Shaping a nanobody against a YCII-related domain

A glutamate on a strand of the target met the starting nanobody through a hydrogen bond, a salt bridge and a pairing of backbones. The target was the YCII-related domain-containing protein of Amycolatopsis sp. CA-230715. All structures and effects on binding described here were computed rather than measured.

Target sequence: MTPTNGETVKYLLLICVGDKVEVPPGTPNIDQWLAKVGDRRLHGSEIRPISDAATVRTRSGEVVVSSGPFAETAEHIAGYDLIECADLDEATEIAAAHPVAHFGSVEIRPLHE

Starting nanobody: QVQLVESVGGLVQPGDSLRLSCAASGPTFSNYHMAWFRQVPGKEREFVSHISRDGSTNYADSVEGRFTISRDSAKRTVYLQMNTLAPEDTAAYYCAARRFVGGVYDSDIMYSSWGQGTLVTVSS

Here is the predicted structure of the unmutated complex.
Amino acid sequence: MTPTNGETVKYLLLICVGDKVEVPPGTPNIDQWLAKVGDRRLHGSEIRPISDAATVRTRSGEVVVSSGPFAETAEHIAGYDLIECADLDEATEIAAAHPVAHFGSVEIRPLHE
Amino acid sequence: QVQLVESVGGLVQPGDSLRLSCAASGPTFSNYHMAWFRQVPGKEREFVSHISRDGSTNYADSVEGRFTISRDSAKRTVYLQMNTLAPEDTAAYYCAARRFVGGVYDSDIMYSSWGQGTLVTVSS
């Protein structure tokens, strides 16, 4: 079923934190964000630490499995949220309100529809 | 929304042990990670211990080795076993629940549901 008015885009929010976390005074509570985003949040989850990650490649029929993430970074993905909203400006507003935006990063990845 | 009720705390002597429990009501206990925080009057609330849905645990440095967090899904209860109590452990203890949302486990801003708190006093 196609909506009659307005088009939306899905965005994947990657919730990223570093090893050392200092939460600034005034950082909003997660419930404030969940209430703000409301039905625009389709689903999401916490993601386990990078020590639980595995990276898999297949080369000429050979499966190669490496422990850990495919890249080493200063911040690591600790969760994701799939949201649906009008455009990147709205997605940015939603991401900026996330508590982790105040001490880590929220990376916005638009999905092809 | 999960509702949390802590057991009655107590007045104990240094070196004593005390076990706190936190009863969760609601059909969704398995949808939450659980934690204990504590607060001394006039100070900010402090992380004590965390237990994931799957049983992984984390502790504040000040309690590691002395405190043990556990959960019992059948009883819908979280426990904090506090051993070798010292006067500096005197505080109001709060049980807390957080959803599976990305962030950090040791900051109170990540927690959606809170008990009313229970006082533990370790005599000086």

With each chain numbered sequentially, not by an antibody scheme, that glutamate was E46. Binder H33 in CDR1 supplied the hydrogen bond, while R98 and F100 in CDR3 supplied the salt bridge and backbone pairing. Further along CDR3, V101 and M110 rested against target I30, and V104 against target V21 and F103. Binder residues 109, 111 and 112 hydrogen-bonded to the target stretch from N29 to D31. Each variant was compared with the reference, the best design up to that point.

Swapped into the starting design, V101I was predicted to impair binding severely. The valine had leaned on I30 in a target helix, and with isoleucine the nanobody could not be placed reliably. Since isoleucine adds only one carbon, space there may have been tight.

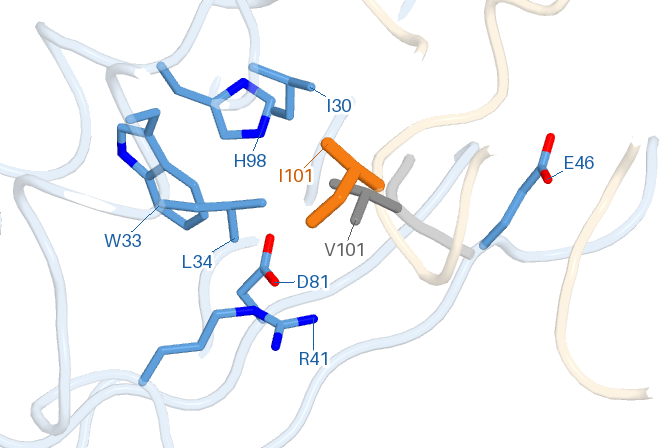
V101I near target I30, L34 and E46, with the old side chain gray, the new one orange and target residues blue. Only one of the repeated predictions is pictured each time, with dashes for its possible hydrogen bonds; the description keeps to bonds found in a majority of the models.

Predicted binding after S56R, I109V and M110F was better than that of the reference. In CDR2, where serine had made no lasting contact, R56 formed a salt bridge with target D52, though close to the like charge of target R48. V109 kept its backbone bonds to target N29 and I30 but lost the packing against V23 and T27, while binder S107 picked up target V23. F110 reached beyond target I30 to P99, V100 and F103, a nonpolar patch suited to an aromatic ring. This variant could not apportion the credit, and all three replacements entered the reference.

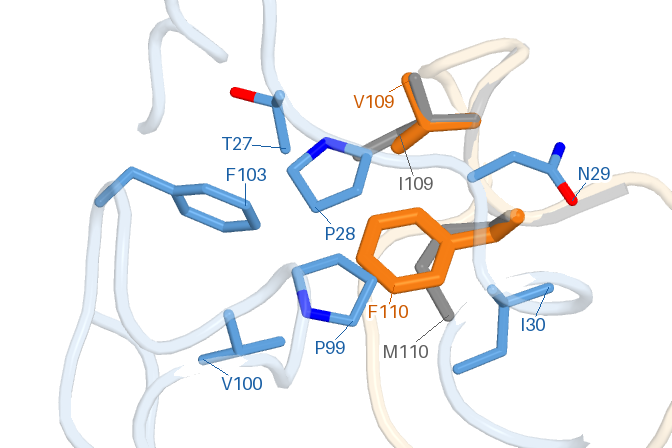
I109V and M110F with target N29, I30, P99, V100 and F103.

For R98F, R99Y and G102T in CDR3, the predicted outcome was a large loss of affinity, and no dependable complex emerged. Phenylalanine could not replace the salt bridge from R98 to target E46. G102 had lain lightly against target strand residues including I15 and A78, where threonine may not have fitted. Neither effect could be separated from that of R99Y.

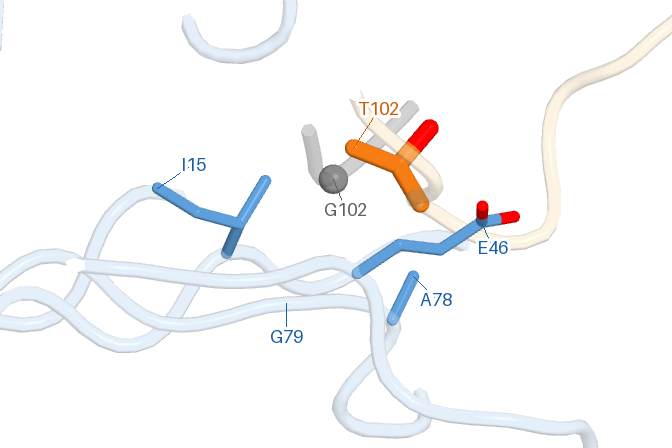
G102T, laid onto the earlier design's pose, with target I15, E46, A78 and G79.

Given R99E, the variant was expected to fall short of the reference in binding. The arginine had only grazed target L34, the glutamate held no consistent contact, and binder S112 lost its hydrogen bond to target D31. The cost may therefore have been indirect.

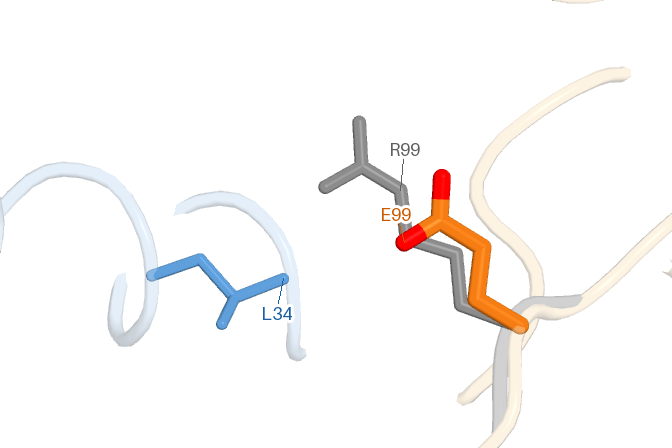
R99E beside target L34.

Introduced into the reference, V104W sharply weakened modelled binding. The valine had nestled among target V17, V21 and F103, whereas the tryptophan variant had no trustworthy placement. The large ring was probably too bulky for this nonpolar spot.

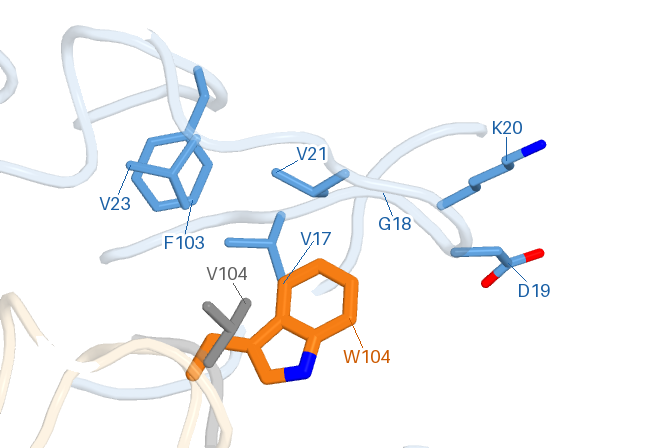
V104W with target V17, V21, V23 and F103.

Binding after R99D was computed to be worse than that of the reference. Aspartate gave up the arginine's light touch on target L34, although binder V101 now packed against that leucine. These contacts did not clearly explain the decline.

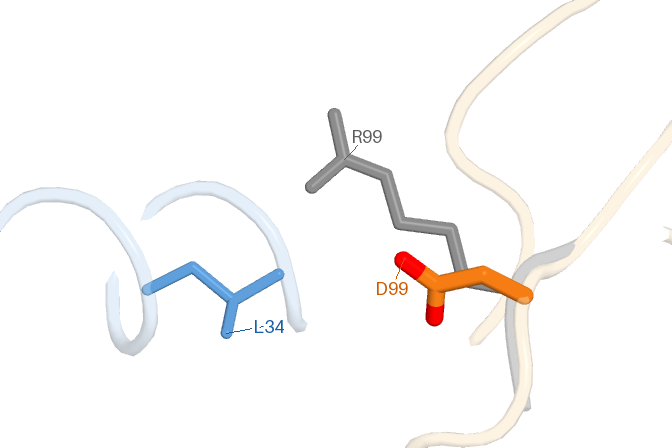
R99D beside target L34.

For V109I, which restored the starting residue, the prediction was a loss of affinity. Isoleucine regained contact with target T27 and kept its own backbone bonds, but binder Y111 lost its backbone hydrogen bond to target N29. Valine thus helped in its own right in this background, perhaps by letting the neighbouring backbone sit better.

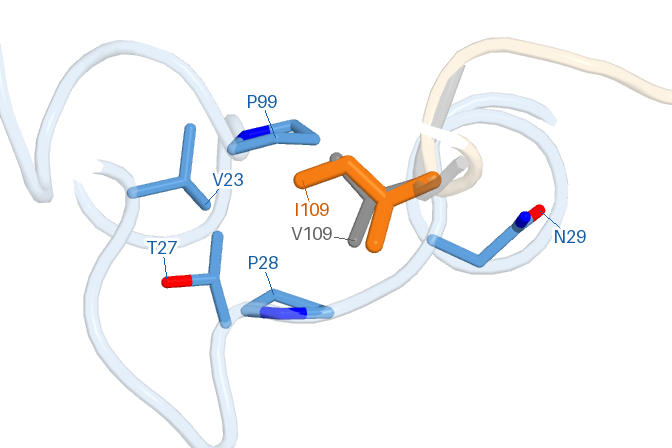
V109I with target V23, T27, P28 and N29.

With V101M, the variant was expected to bind far less well than the reference. Packing against target I30 disappeared, and the methionine merely brushed target E46. As with isoleucine, a larger nonpolar side chain seemed unable to take the valine's place.

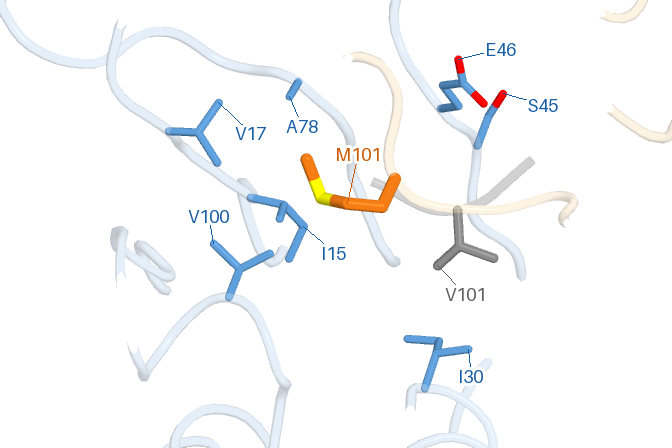
V101M with target I15, I30, S45 and E46.

Placed together in the reference, V101P, S107K and F110V greatly impaired predicted binding and left the complex uncertain. All three original residues had packed against the target: V101 at I30, S107 at V23, and F110 across the nonpolar patch. A backbone constrained by proline, an added charge or the missing ring could each have contributed.

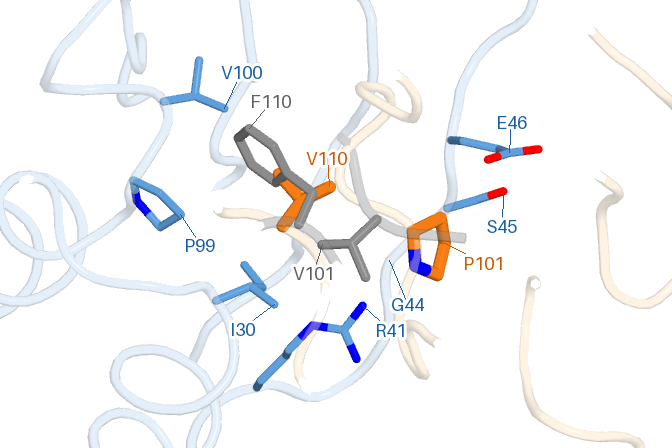
V101P and F110V with target I30, E46, P99 and V100.

Computed binding after R98K, G103A and Y111R was far worse than that of the reference, with no reliable arrangement to inspect. Lysine kept the charge that had paired with target E46, but with shorter reach. Alanine added bulk where binder G103 had skimmed target A78 and V100, and Y111 had bonded to target N29 through its backbone. No single cause could be identified.

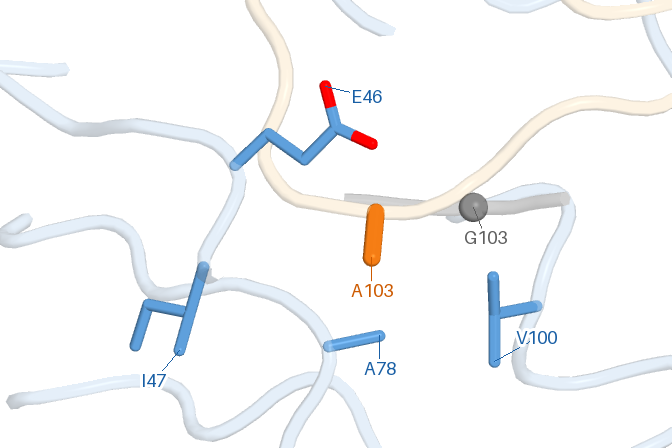
G103A, laid onto the earlier design's pose, with target E46, I47, A78 and V100.

For S112Q, the predicted result was a steep drop in affinity. The serine had hydrogen-bonded to D31 in a target helix, and the variant could not be positioned with confidence. Glutamine can also form hydrogen bonds, so its greater length was a plausible difficulty.

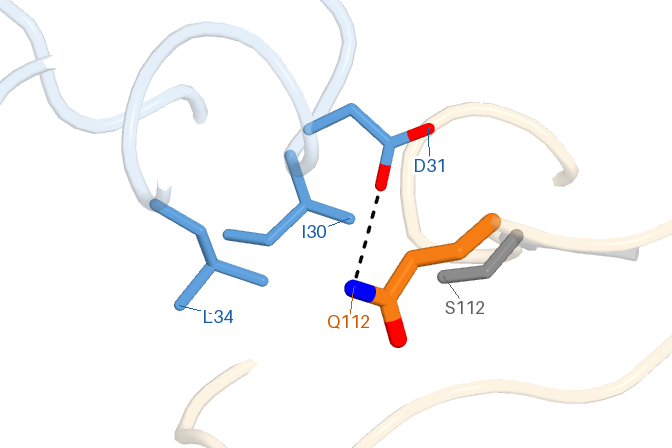
S112Q with target I30, D31 and L34.

Given F100T, V104S and F110L, the variant was expected to fall far below the reference in binding. T100 traded the backbone pairing with target E46 for contacts with target R41, G44 and S45. S104 lost the valine's nonpolar packing, and L110 no longer reached target F103. Binder S107 and S112 also let go, and new packing by binder R56 and V109 apparently did not compensate.

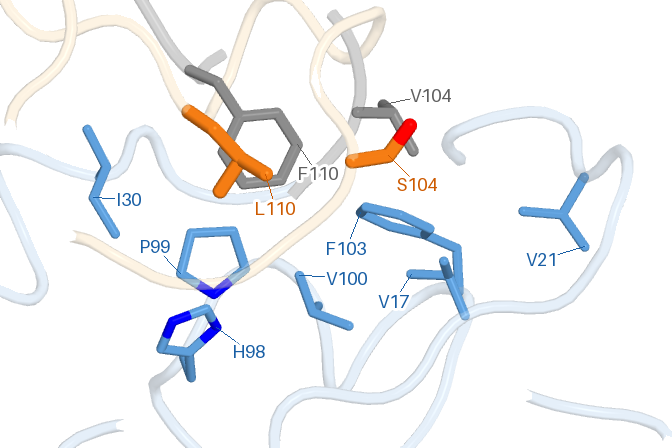
F110L and V104S with target V17, V21, I30 and F103.

Swapped into the reference, R98S, F100G and V109I were predicted to harm binding greatly, and no credible bound structure resulted. The variant removed the charge facing target E46, put flexible glycine where the backbones had paired, and repeated the unfavourable isoleucine at 109. Their separate shares remained unknown.

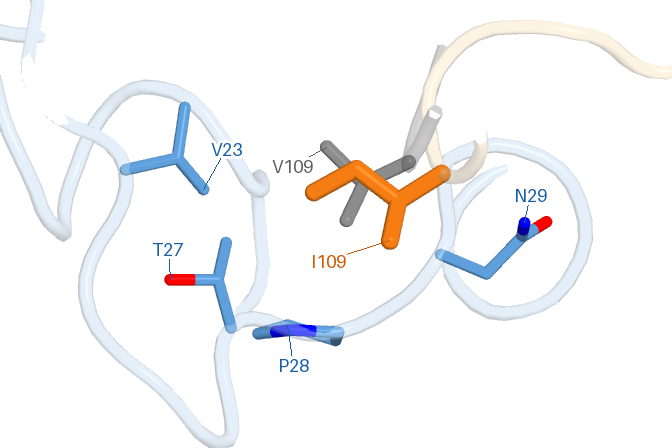
V109I with target V23, T27, P28 and N29.

Modelled binding after F100N was better than that of the reference. Asparagine preserved the backbone pairing with target E46 and added hydrogen bonds to target S45 and the E46 backbone, while binder R56 came to rest against target R48. A small amide seemed to suit this polar stretch of strand better than a ring with no such bonding groups. This variant became the reference.

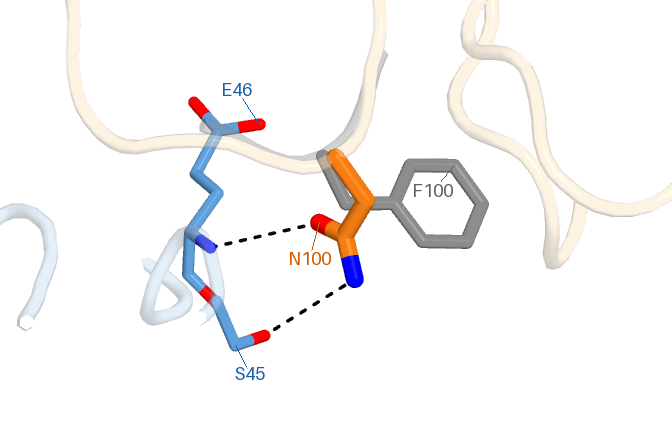
F100N with target S45 and E46.

For R99E, now made alongside N100, the predicted outcome was a gain of affinity, and the replacement was carried forward. Where arginine had only brushed target D31 and L34, glutamate packed against L34, presumably through the nonpolar part of its side chain. The same replacement had been unfavourable beside F100, so its value depended on its neighbour, perhaps because N100 seated the loop differently.

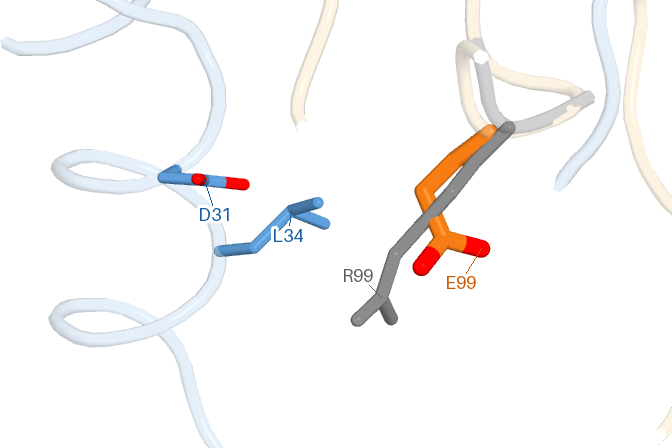
R99E with target D31 and L34.

With N100K, the variant was expected to bind much more weakly than the reference. Lysine lay against target S45 and made a backbone bond to target R41, but the hydrogen bonds to S45 and E46 vanished, and binder E99 left target L34. The earlier threonine variant had shifted similarly, suggesting that a bond to R41 was a poor substitute for pairing with E46.

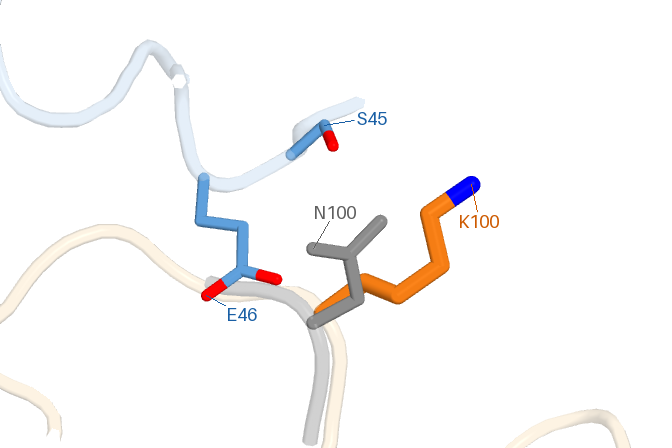
N100K with target S45 and E46.

Introduced into the reference, F110I strongly reduced predicted binding. Isoleucine retained target I30 but lost P99, V100 and F103, and binder S107 slipped off target V23. Extra packing by binder N100, V104 and V109 did not offset this, which suggested that the breadth of the ring mattered.

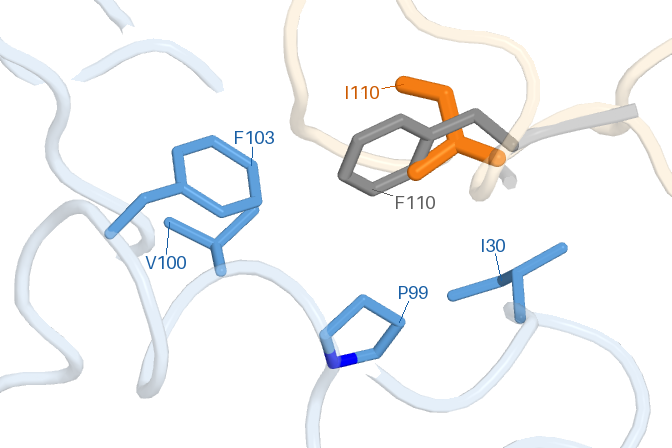
F110I with target I30, P99, V100 and F103.

The best design overall carried S56R, R99E, F100N, I109V and M110F. It was predicted to bind far better than the starting nanobody, with a confidently modelled interface.

Final nanobody: QVQLVESVGGLVQPGDSLRLSCAASGPTFSNYHMAWFRQVPGKEREFVSHISRDGRTNYADSVEGRFTISRDSAKRTVYLQMNTLAPEDTAAYYCAARENVGGVYDSDVFYSSWGQGTLVTVSS

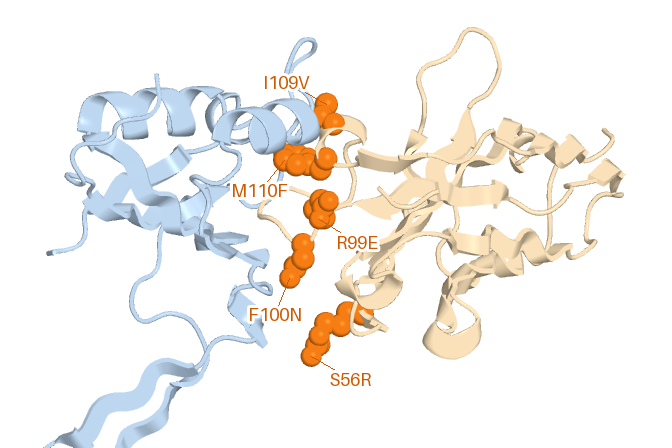
The whole final complex, target pale blue and binder pale orange, with side chains that differ from the start as orange spheres.

The predictions favoured a binder whose CDR3 combined polar bonds to the target strand with closely fitted nonpolar packing. Binder H33 and R98 held target E46, and asparagine at 100 bonded to both S45 and E46. Phenylalanine at binder 110 spanned target I30, P99, V100 and F103, while valine was preferred at binder 101, 104 and 109, with the backbones of 109 and 111 anchored at target N29. Glutamate at binder 99 was favoured only once N100 was present. The case for binder R56 was less certain, since it was never tested alone and its salt bridge was absent from the final model.

The predictions argued against larger side chains at binder 101, 104 and 109, an isoleucine in place of the ring at 110, and changes that disturbed the bonds to target E46. They also favoured serine over glutamine at binder 112, even though its hydrogen bond to target D31 did not persist in the final complex.